The target was the DUF2249 domain-containing protein from Vibrio tapetis.

Target sequence: MDLQQVTSLDVSELEPPQPMQLITAALQKLAIGEVVSVKHRRIPFPLFDMLAGRFDYFCDEITSSHYQIYFWQLKDSKAKALAEHLSLNSRSKDQRDLEKLDLEKLALKKLGNHKSSSEHDK

Starting nanobody, numbered sequentially along the chain: QVQLQESGGGLVQAGSSLRLACAATGSDFSSYNMGWYRQAPGKQRGMVAIISPYGTRIYADSVKGRFTISRDNAKNTVYLQMNSLKPEDTATYYCHADPYDVFGSREPPPSYWGQGTQVTVSS

This is the structural model for those sequences.
């Protein structure tokens, strides 16, 4: 896969209307075989509803304040495969990090007296 | 203001199906993204599925193809159809109403949570 076919945006700290403006500008330039990858602090449902029928996308929740979104042209199976690859690599890393932390918490419980009914880390 | 009441949870065997429902009262249901989140012991609460007022649906990767979110605006109710249930789906499932904010306010409007319904999937 050619990583120069990926435009990456981080709009997570930008104020409205900048996130939508930047994402839509990138989508207007999006070619066949290319992906726009966006880091956002929320799910932009108004954007998704506006783009219905014009672009394909999917959205990964990384944390409650961190979402990773991938956009590509309709019926572009090459770009879709690239987006799926990018998503799997990102989620696989996040899943391993979470599993490592859960295992560390479990190991600490075995070595000491358990004092908590909840173990969250994100 | 919105009040949310979940129903449909229970204890089932792996491979079974369940349908959760969440009835909303109070504010205009059609102005909210409606969603389901879940929290298992020792895990953070995570998104399962969300549906916008206009029918855009987002799913967690772990439930894609197995779970379907839908809404009935006339009944102020959101549903989660859960098929091919696995032990790892065991959690408390929470209904969530998040205001549909076209402009993305600096200070997000309040969202609302239900009390949760338990889903337990035995192997």
């Amino acid at each position: 896969m050619d990583l120069q076919q990926v435009t990456s945006l981080d709009v997570s700290e930008l104020e409205p209307p900048q996130p939508m403006q930047l994402i839509t500008a990138a989508l207007q330039k999006l070619a066949i075989g290319e992906v726009v990858s966006v880091k956002h602090r929320r799910i932009p449902f108004p954007l998704f509803d506006m783009l219905a029928g014009r672009f394909d996308y999917f959205c990964d929740e990384i944390t409650s304040s961190h979402y990773q979104i991938y956009f590509w042209q309709l019926k572009d199976s090459k770009a879709k495969a690239l987006a799926e690859h990018l998503s799997l690599n990102s989620r696989s890393k996040d899943q391993r990090d979470l599993e490592k932390l859960d295992l560390e918490k479990l190991a600490l419980k075995k070595l000491g007296n358990h004092k908590s009914s909840s173990e969250h880390d994100k | 203001q919105v009040q949310l009441q979940e129903s449909g949870g229970g204890l089932v065997q792996a491979g079974s199906s369940l349908r959760l429902a969440c009835a909303a009262t109070g504010s205009d249901f059609s102005s909210y993204n409606m969603g389901w989140y879940r929290q298992a012991p020792g895990k953070q609460r995570g998104m399962v599925a969300i549906i916008s007022p206009y029918g855009t649906r987002i799913y967690a990767d772990s439930v894609k193809g197995r779970f379907t979110i839908s809404r009935d605006n006339a009944k102020n109710t959101v549903y989660l159809q859960m098929n091919s249930l696995k032990p790892e789906d065991t959690a408390t499932y929470y209904c969530h109403a998040d205001p549909y904010d076209v402009f993305g306010s600096r200070e997000p409007p309040p969202s609302y949570w239900g009390q949760g319904t338990q889903v337990t999937v035995s192997s």

All structures and effects here came from comparing computer-predicted interfaces, and none was measured.

## Step 1: I50L and V102E

With I50L and V102E, the nanobody was predicted to bind more tightly. In CDR2, leucine lay against target F45 as isoleucine had. In CDR3, V102 had grazed target M20 and P46, while glutamate grazed only P46. These similar contacts did not explain the gain or show which mutation caused it. Both entered the parent sequence.

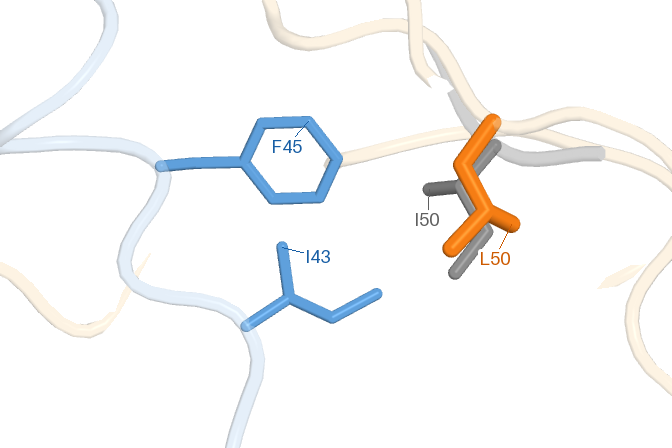
I50L beside target I43 and F45, with the old side chain gray, the new one orange and target residues blue. Each close-up shows one of several predicted models, with close polar atoms joined by dashes; some don't hold up in repeat predictions, and the text doesn't count them.

## Step 2: E102D and F103G

Pairing E102D with F103G gave a large predicted loss. The shorter aspartate rested more fully on target P46, while G103 brushed target P16, as phenylalanine had, and R42. The pose shifted, bringing binder W113 against target H120. Replacing a ring with flexible glycine may have loosened CDR3, but neither mutation was isolated, and both were dropped.

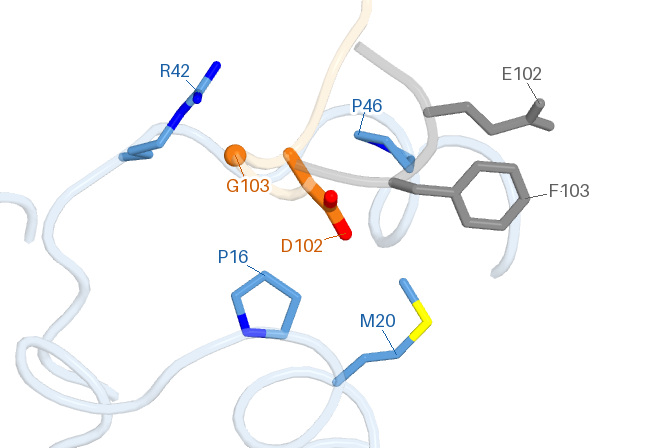
E102D and F103G near target P16, M20, R42 and P46, with the old binder laid onto the new pose.

## Step 3: L50I and I58W

L50I with I58W made a far poorer predicted binder, and the pair was discarded. Binder L50 had touched target F45, and binder I58 had sat against F45, F48 and C59, but the variant could not be placed reliably. Since L50I merely restored the starting residue, the likelier culprit was tryptophan, perhaps too bulky for this hydrophobic patch.

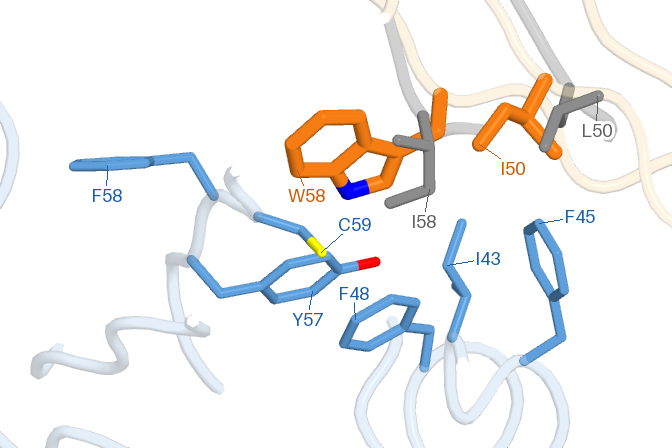
L50I and I58W with target I43, F45, F48 and C59.

## Step 4: N33I and Y100F

Predicted affinity was much lower after N33I and Y100F. In the parent sequence, N33 of CDR1 met target F45, while Y100 of CDR3 covered F45 and P46 and hydrogen-bonded to D49. Phenylalanine lacks the hydroxyl for that bond, though N33I could also have mattered. No dependable binding mode emerged, and neither mutation was kept.

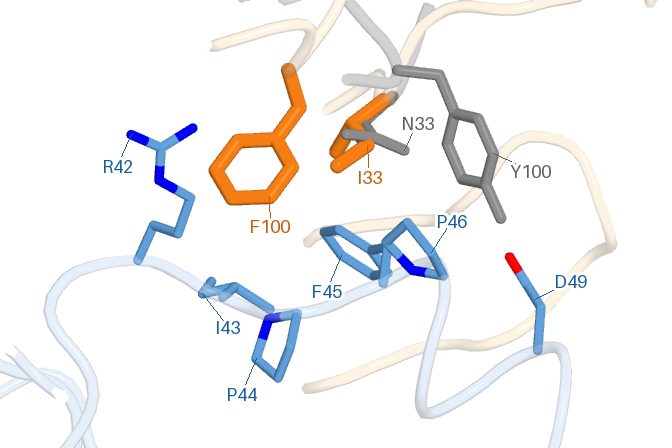
N33I and Y100F near target F45, P46 and D49, laid onto the earlier pose.

## Step 5: T56I and G104F

The predicted effect of T56I and G104F was strongly negative. T56 in CDR2 had contacted target F45 and F48 and hydrogen-bonded to D49, a bond isoleucine's side chain cannot make. G104 in CDR3 had only skimmed target P16 and R42. With the variant's placement uncertain, the blame could not be divided, and the parent sequence stood.

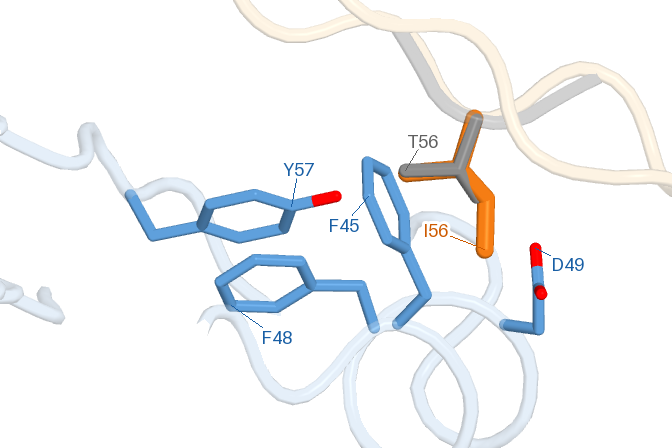
T56I near target F45, F48 and D49, laid onto the earlier pose.

## Step 6: T56Y

T56Y alone was predicted to bind far more weakly and was rejected. No trustworthy complex remained to inspect. Tyrosine has a hydroxyl too, but carries it at the end of a large ring, so threonine's compactness probably let it reach target D49 while fitting against F45 and F48.

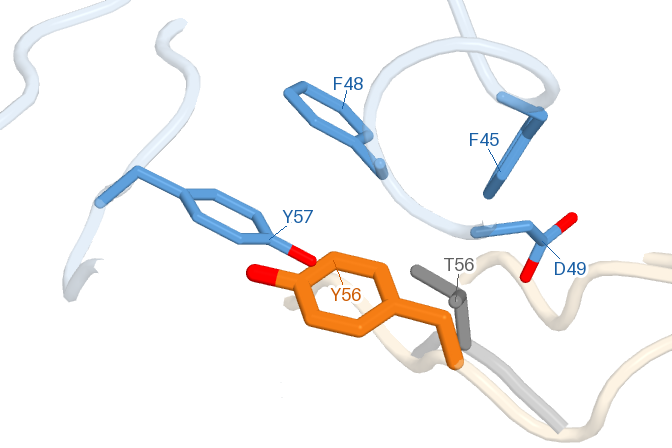
T56Y near target F45, F48 and D49, laid onto the earlier pose.

## Step 7: G104M

G104M produced a predicted gain. Where glycine had made glancing contact with target P16 and R42, methionine settled against R42, P44 and P46. Its flexible, nonpolar side chain suited the proline rings and the aliphatic stem of arginine, and probably buried surface that glycine had left open. It joined the parent sequence.

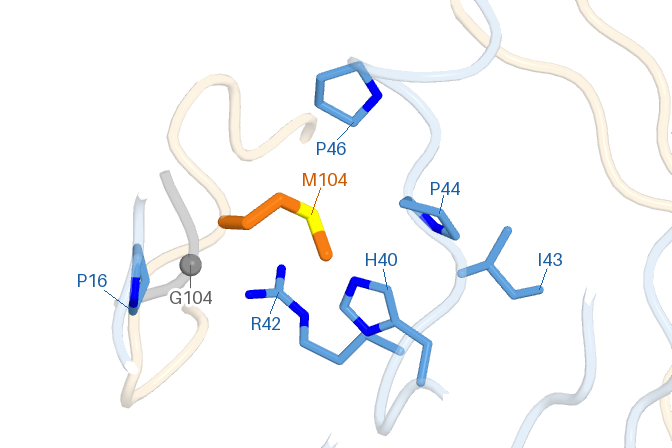
G104M with target P16, R42, P44 and P46.

## Step 8: L50V

Predicted affinity was essentially unchanged by L50V. Valine maintained leucine's contact with target F45 despite having one carbon fewer, suggesting some latitude in the size of this aliphatic side chain. The parent sequence retained leucine.

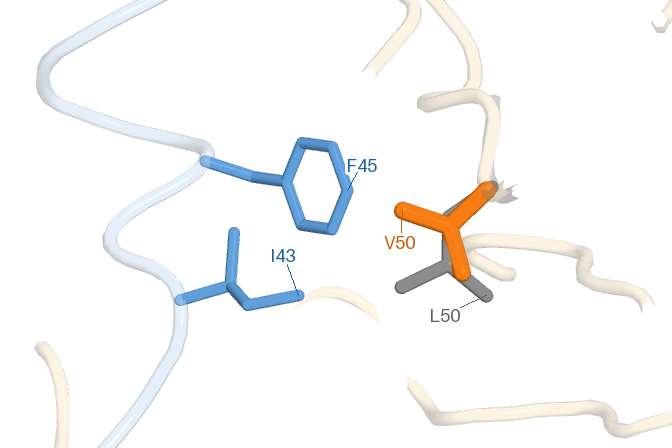
L50V beside target I43 and F45.

## Step 9: I58M and F103V

The variant carrying I58M and F103V was a poorer predicted binder. M58 kept isoleucine's contacts with target F45, F48 and C59 and added I43, while V103, like phenylalanine, only grazed target P16. Binder R106 gained a hydrogen bond to the backbone of target E13, but binder T56 lost touch with F48. Methionine may have disturbed its neighbor's fit, though F103V could have contributed. Neither was carried forward.

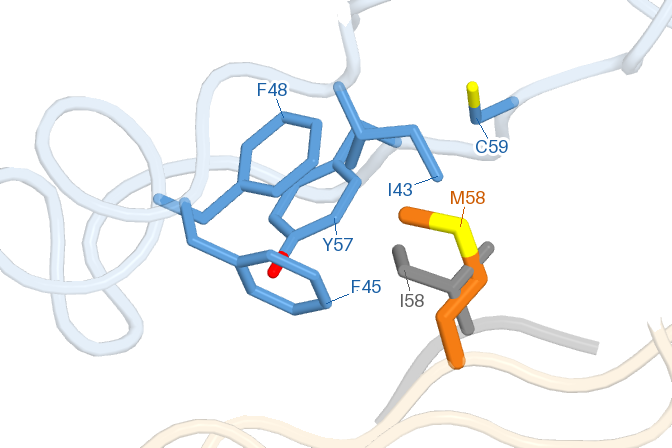
I58M with target I43, F45, F48 and C59.

## Step 10: Y100P and P108L

A large predicted loss followed Y100P and P108L, both in CDR3. Proline could replace neither tyrosine's ring against target F45 and P46 nor its bond to D49, and binder P108 had rested on target R42. Moving a proline probably also reshaped the loop, although the modelled complex was too uncertain to tell. Both mutations were set aside.

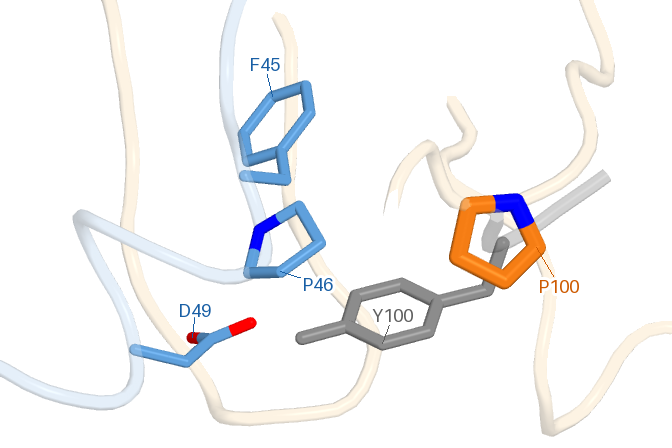
Y100P near target F45, P46 and D49, laid onto the earlier pose.

## Step 11: Y59F and P108D

With Y59F and P108D, predicted affinity was far lower. Binder position 59 lost its faint contact with target C59. Aspartate might have paired with target R42, yet it touched that residue more lightly than proline had, and the salt bridge from binder R106 to target E15 disappeared. CDR3 may have rearranged, but Y59F was not ruled out. The parent sequence stayed as it was.

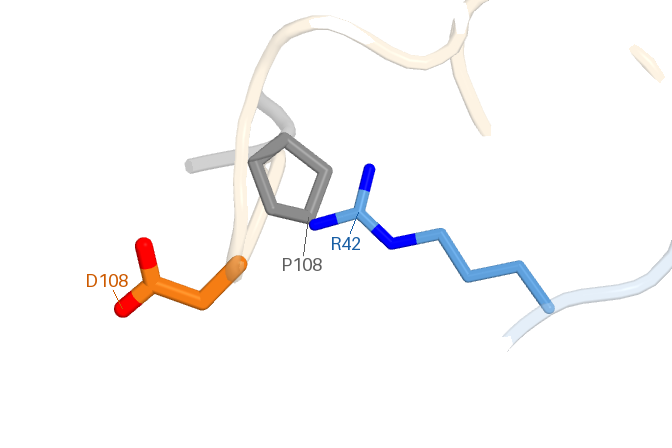
P108D beside target R42, with the old binder laid onto the new pose.

## Step 12: S52T and P108F

S52T and P108F together had a positive predicted effect, and both were adopted. In CDR2, T52 preserved serine's contact with target F45 and its hydrogen bond to D49, and also nestled against D49, plausibly through the extra methyl group. F108 gave up proline's contact with target R42 and found no stable partner.

The pose shifted as well. Binder M47, L50 and T56 gained contacts with target C59, I43 and D49, respectively. Binder T56 left F45, I58 left C59, and S105 lost its backbone hydrogen bond to R42. Either mutation could have driven this reseating.

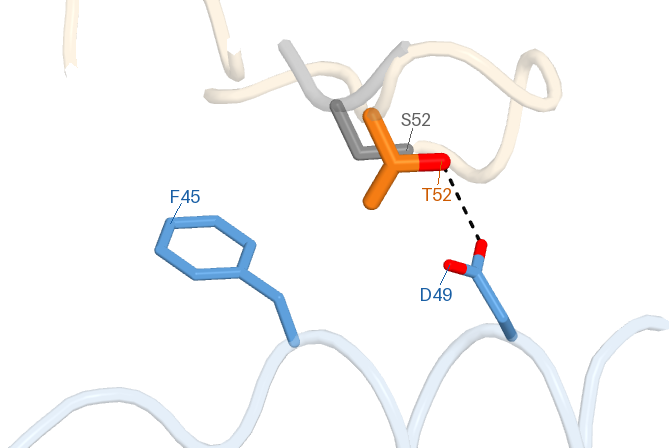
S52T with target F45 and D49.

## Step 13: N33L and Y100F

Combining N33L with Y100F made a much poorer predicted binder, which was not retained. As in step 4, replacing the asparagine beside target F45 and removing the hydroxyl that could bond to D49 left no credible docking arrangement. Leucine fared no better than isoleucine, but with Y100F present both times, the two positions could not be separated.

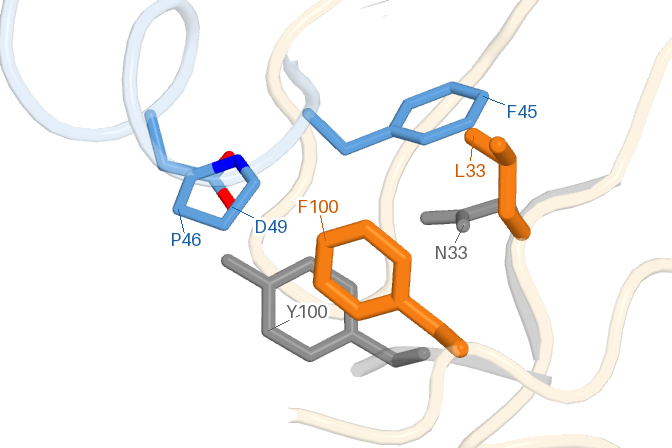
N33L and Y100F near target F45, P46 and D49, laid onto the earlier pose.

## Step 14: Y100N and F103Y

The nanobody with Y100N and F103Y was predicted to bind more weakly. The short asparagine only brushed target R42 and F45, surrendering tyrosine's contacts with P46 and D49, including the hydrogen bond. Y103 lay against target P16 and P46, and binder F108 reached R42, but binder M104 lost its hold on R42 and P44. The new contacts apparently did not make up for the old, and both mutations were dropped.

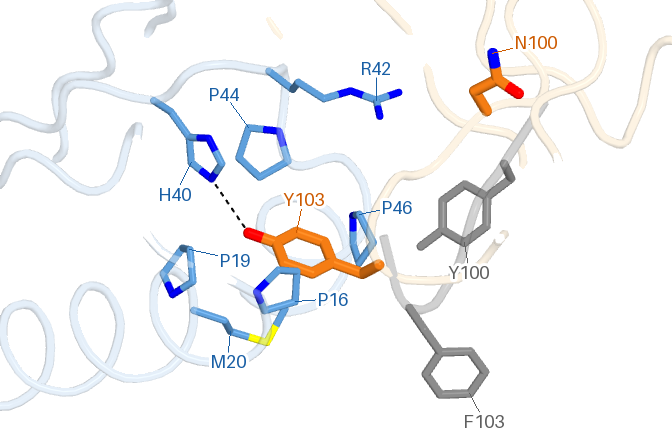
Y100N and F103Y with target P16, R42, P44 and P46.

## Step 15: Y54D and T56N

Y54D with T56N led to a large predicted loss, leaving the parent sequence unchanged. Binder Y54 had leaned on target D49, while T56 touched F48 and hydrogen-bonded to D49. Aspartate at 54 probably put like charges together, and asparagine lacked threonine's methyl group. Both explanations remained tentative, since the variant had no well-defined position on the target.

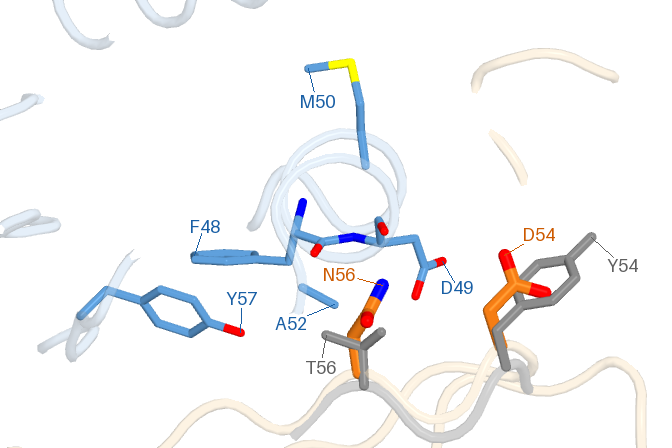
Y54D and T56N near target F48 and D49, laid onto the earlier pose.

## What the predictions favored

The best design came from step 12 and carried I50L, S52T, V102E, G104M and P108F. It was predicted to bind much more tightly than the starting nanobody, with a confidently modelled interface.

Final sequence: QVQLQESGGGLVQAGSSLRLACAATGSDFSSYNMGWYRQAPGKQRGMVALITPYGTRIYADSVKGRFTISRDNAKNTVYLQMNSLKPEDTATYYCHADPYDEFMSREFPPSYWGQGTQVTVSS

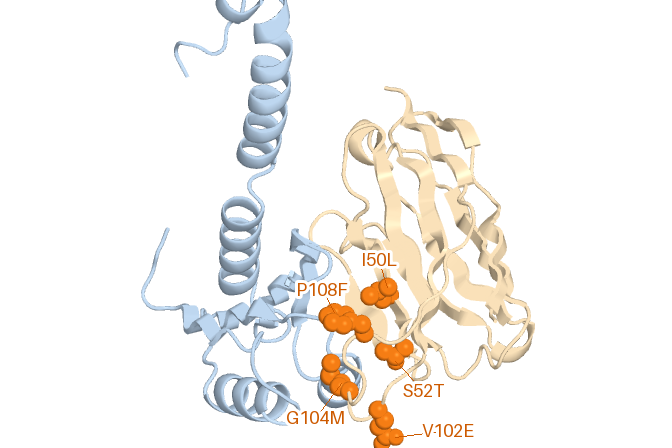
The final complex, with the target pale blue, the binder pale orange and side chains that differ from the start as orange spheres.

The interface centered on target F45, F48 and D49. The predictions favored leucine or valine at binder position 50 and isoleucine at 58 against the hydrophobic surface, with N33 beside F45. Around D49 they favored hydrogen-bond donors: compact threonines at 52 and 56, and tyrosine at 100, whose ring also covered F45 and P46. Methionine at 104 suited the neighboring patch of target R42, P44 and P46.

At the edges, binder M47 and Y59 made backbone hydrogen bonds to target E61 and C59. Binder D61, K64 and E107 formed salt bridges with target R91, D56 and R41, although none of these three was varied.

The clearest thing to avoid was a bulky ring at binder position 56. Paired mutations also argued, less directly, against tryptophan at 58, an acid at 54 beside target D49, glycine at 103, aspartate at 108, and replacing Y100.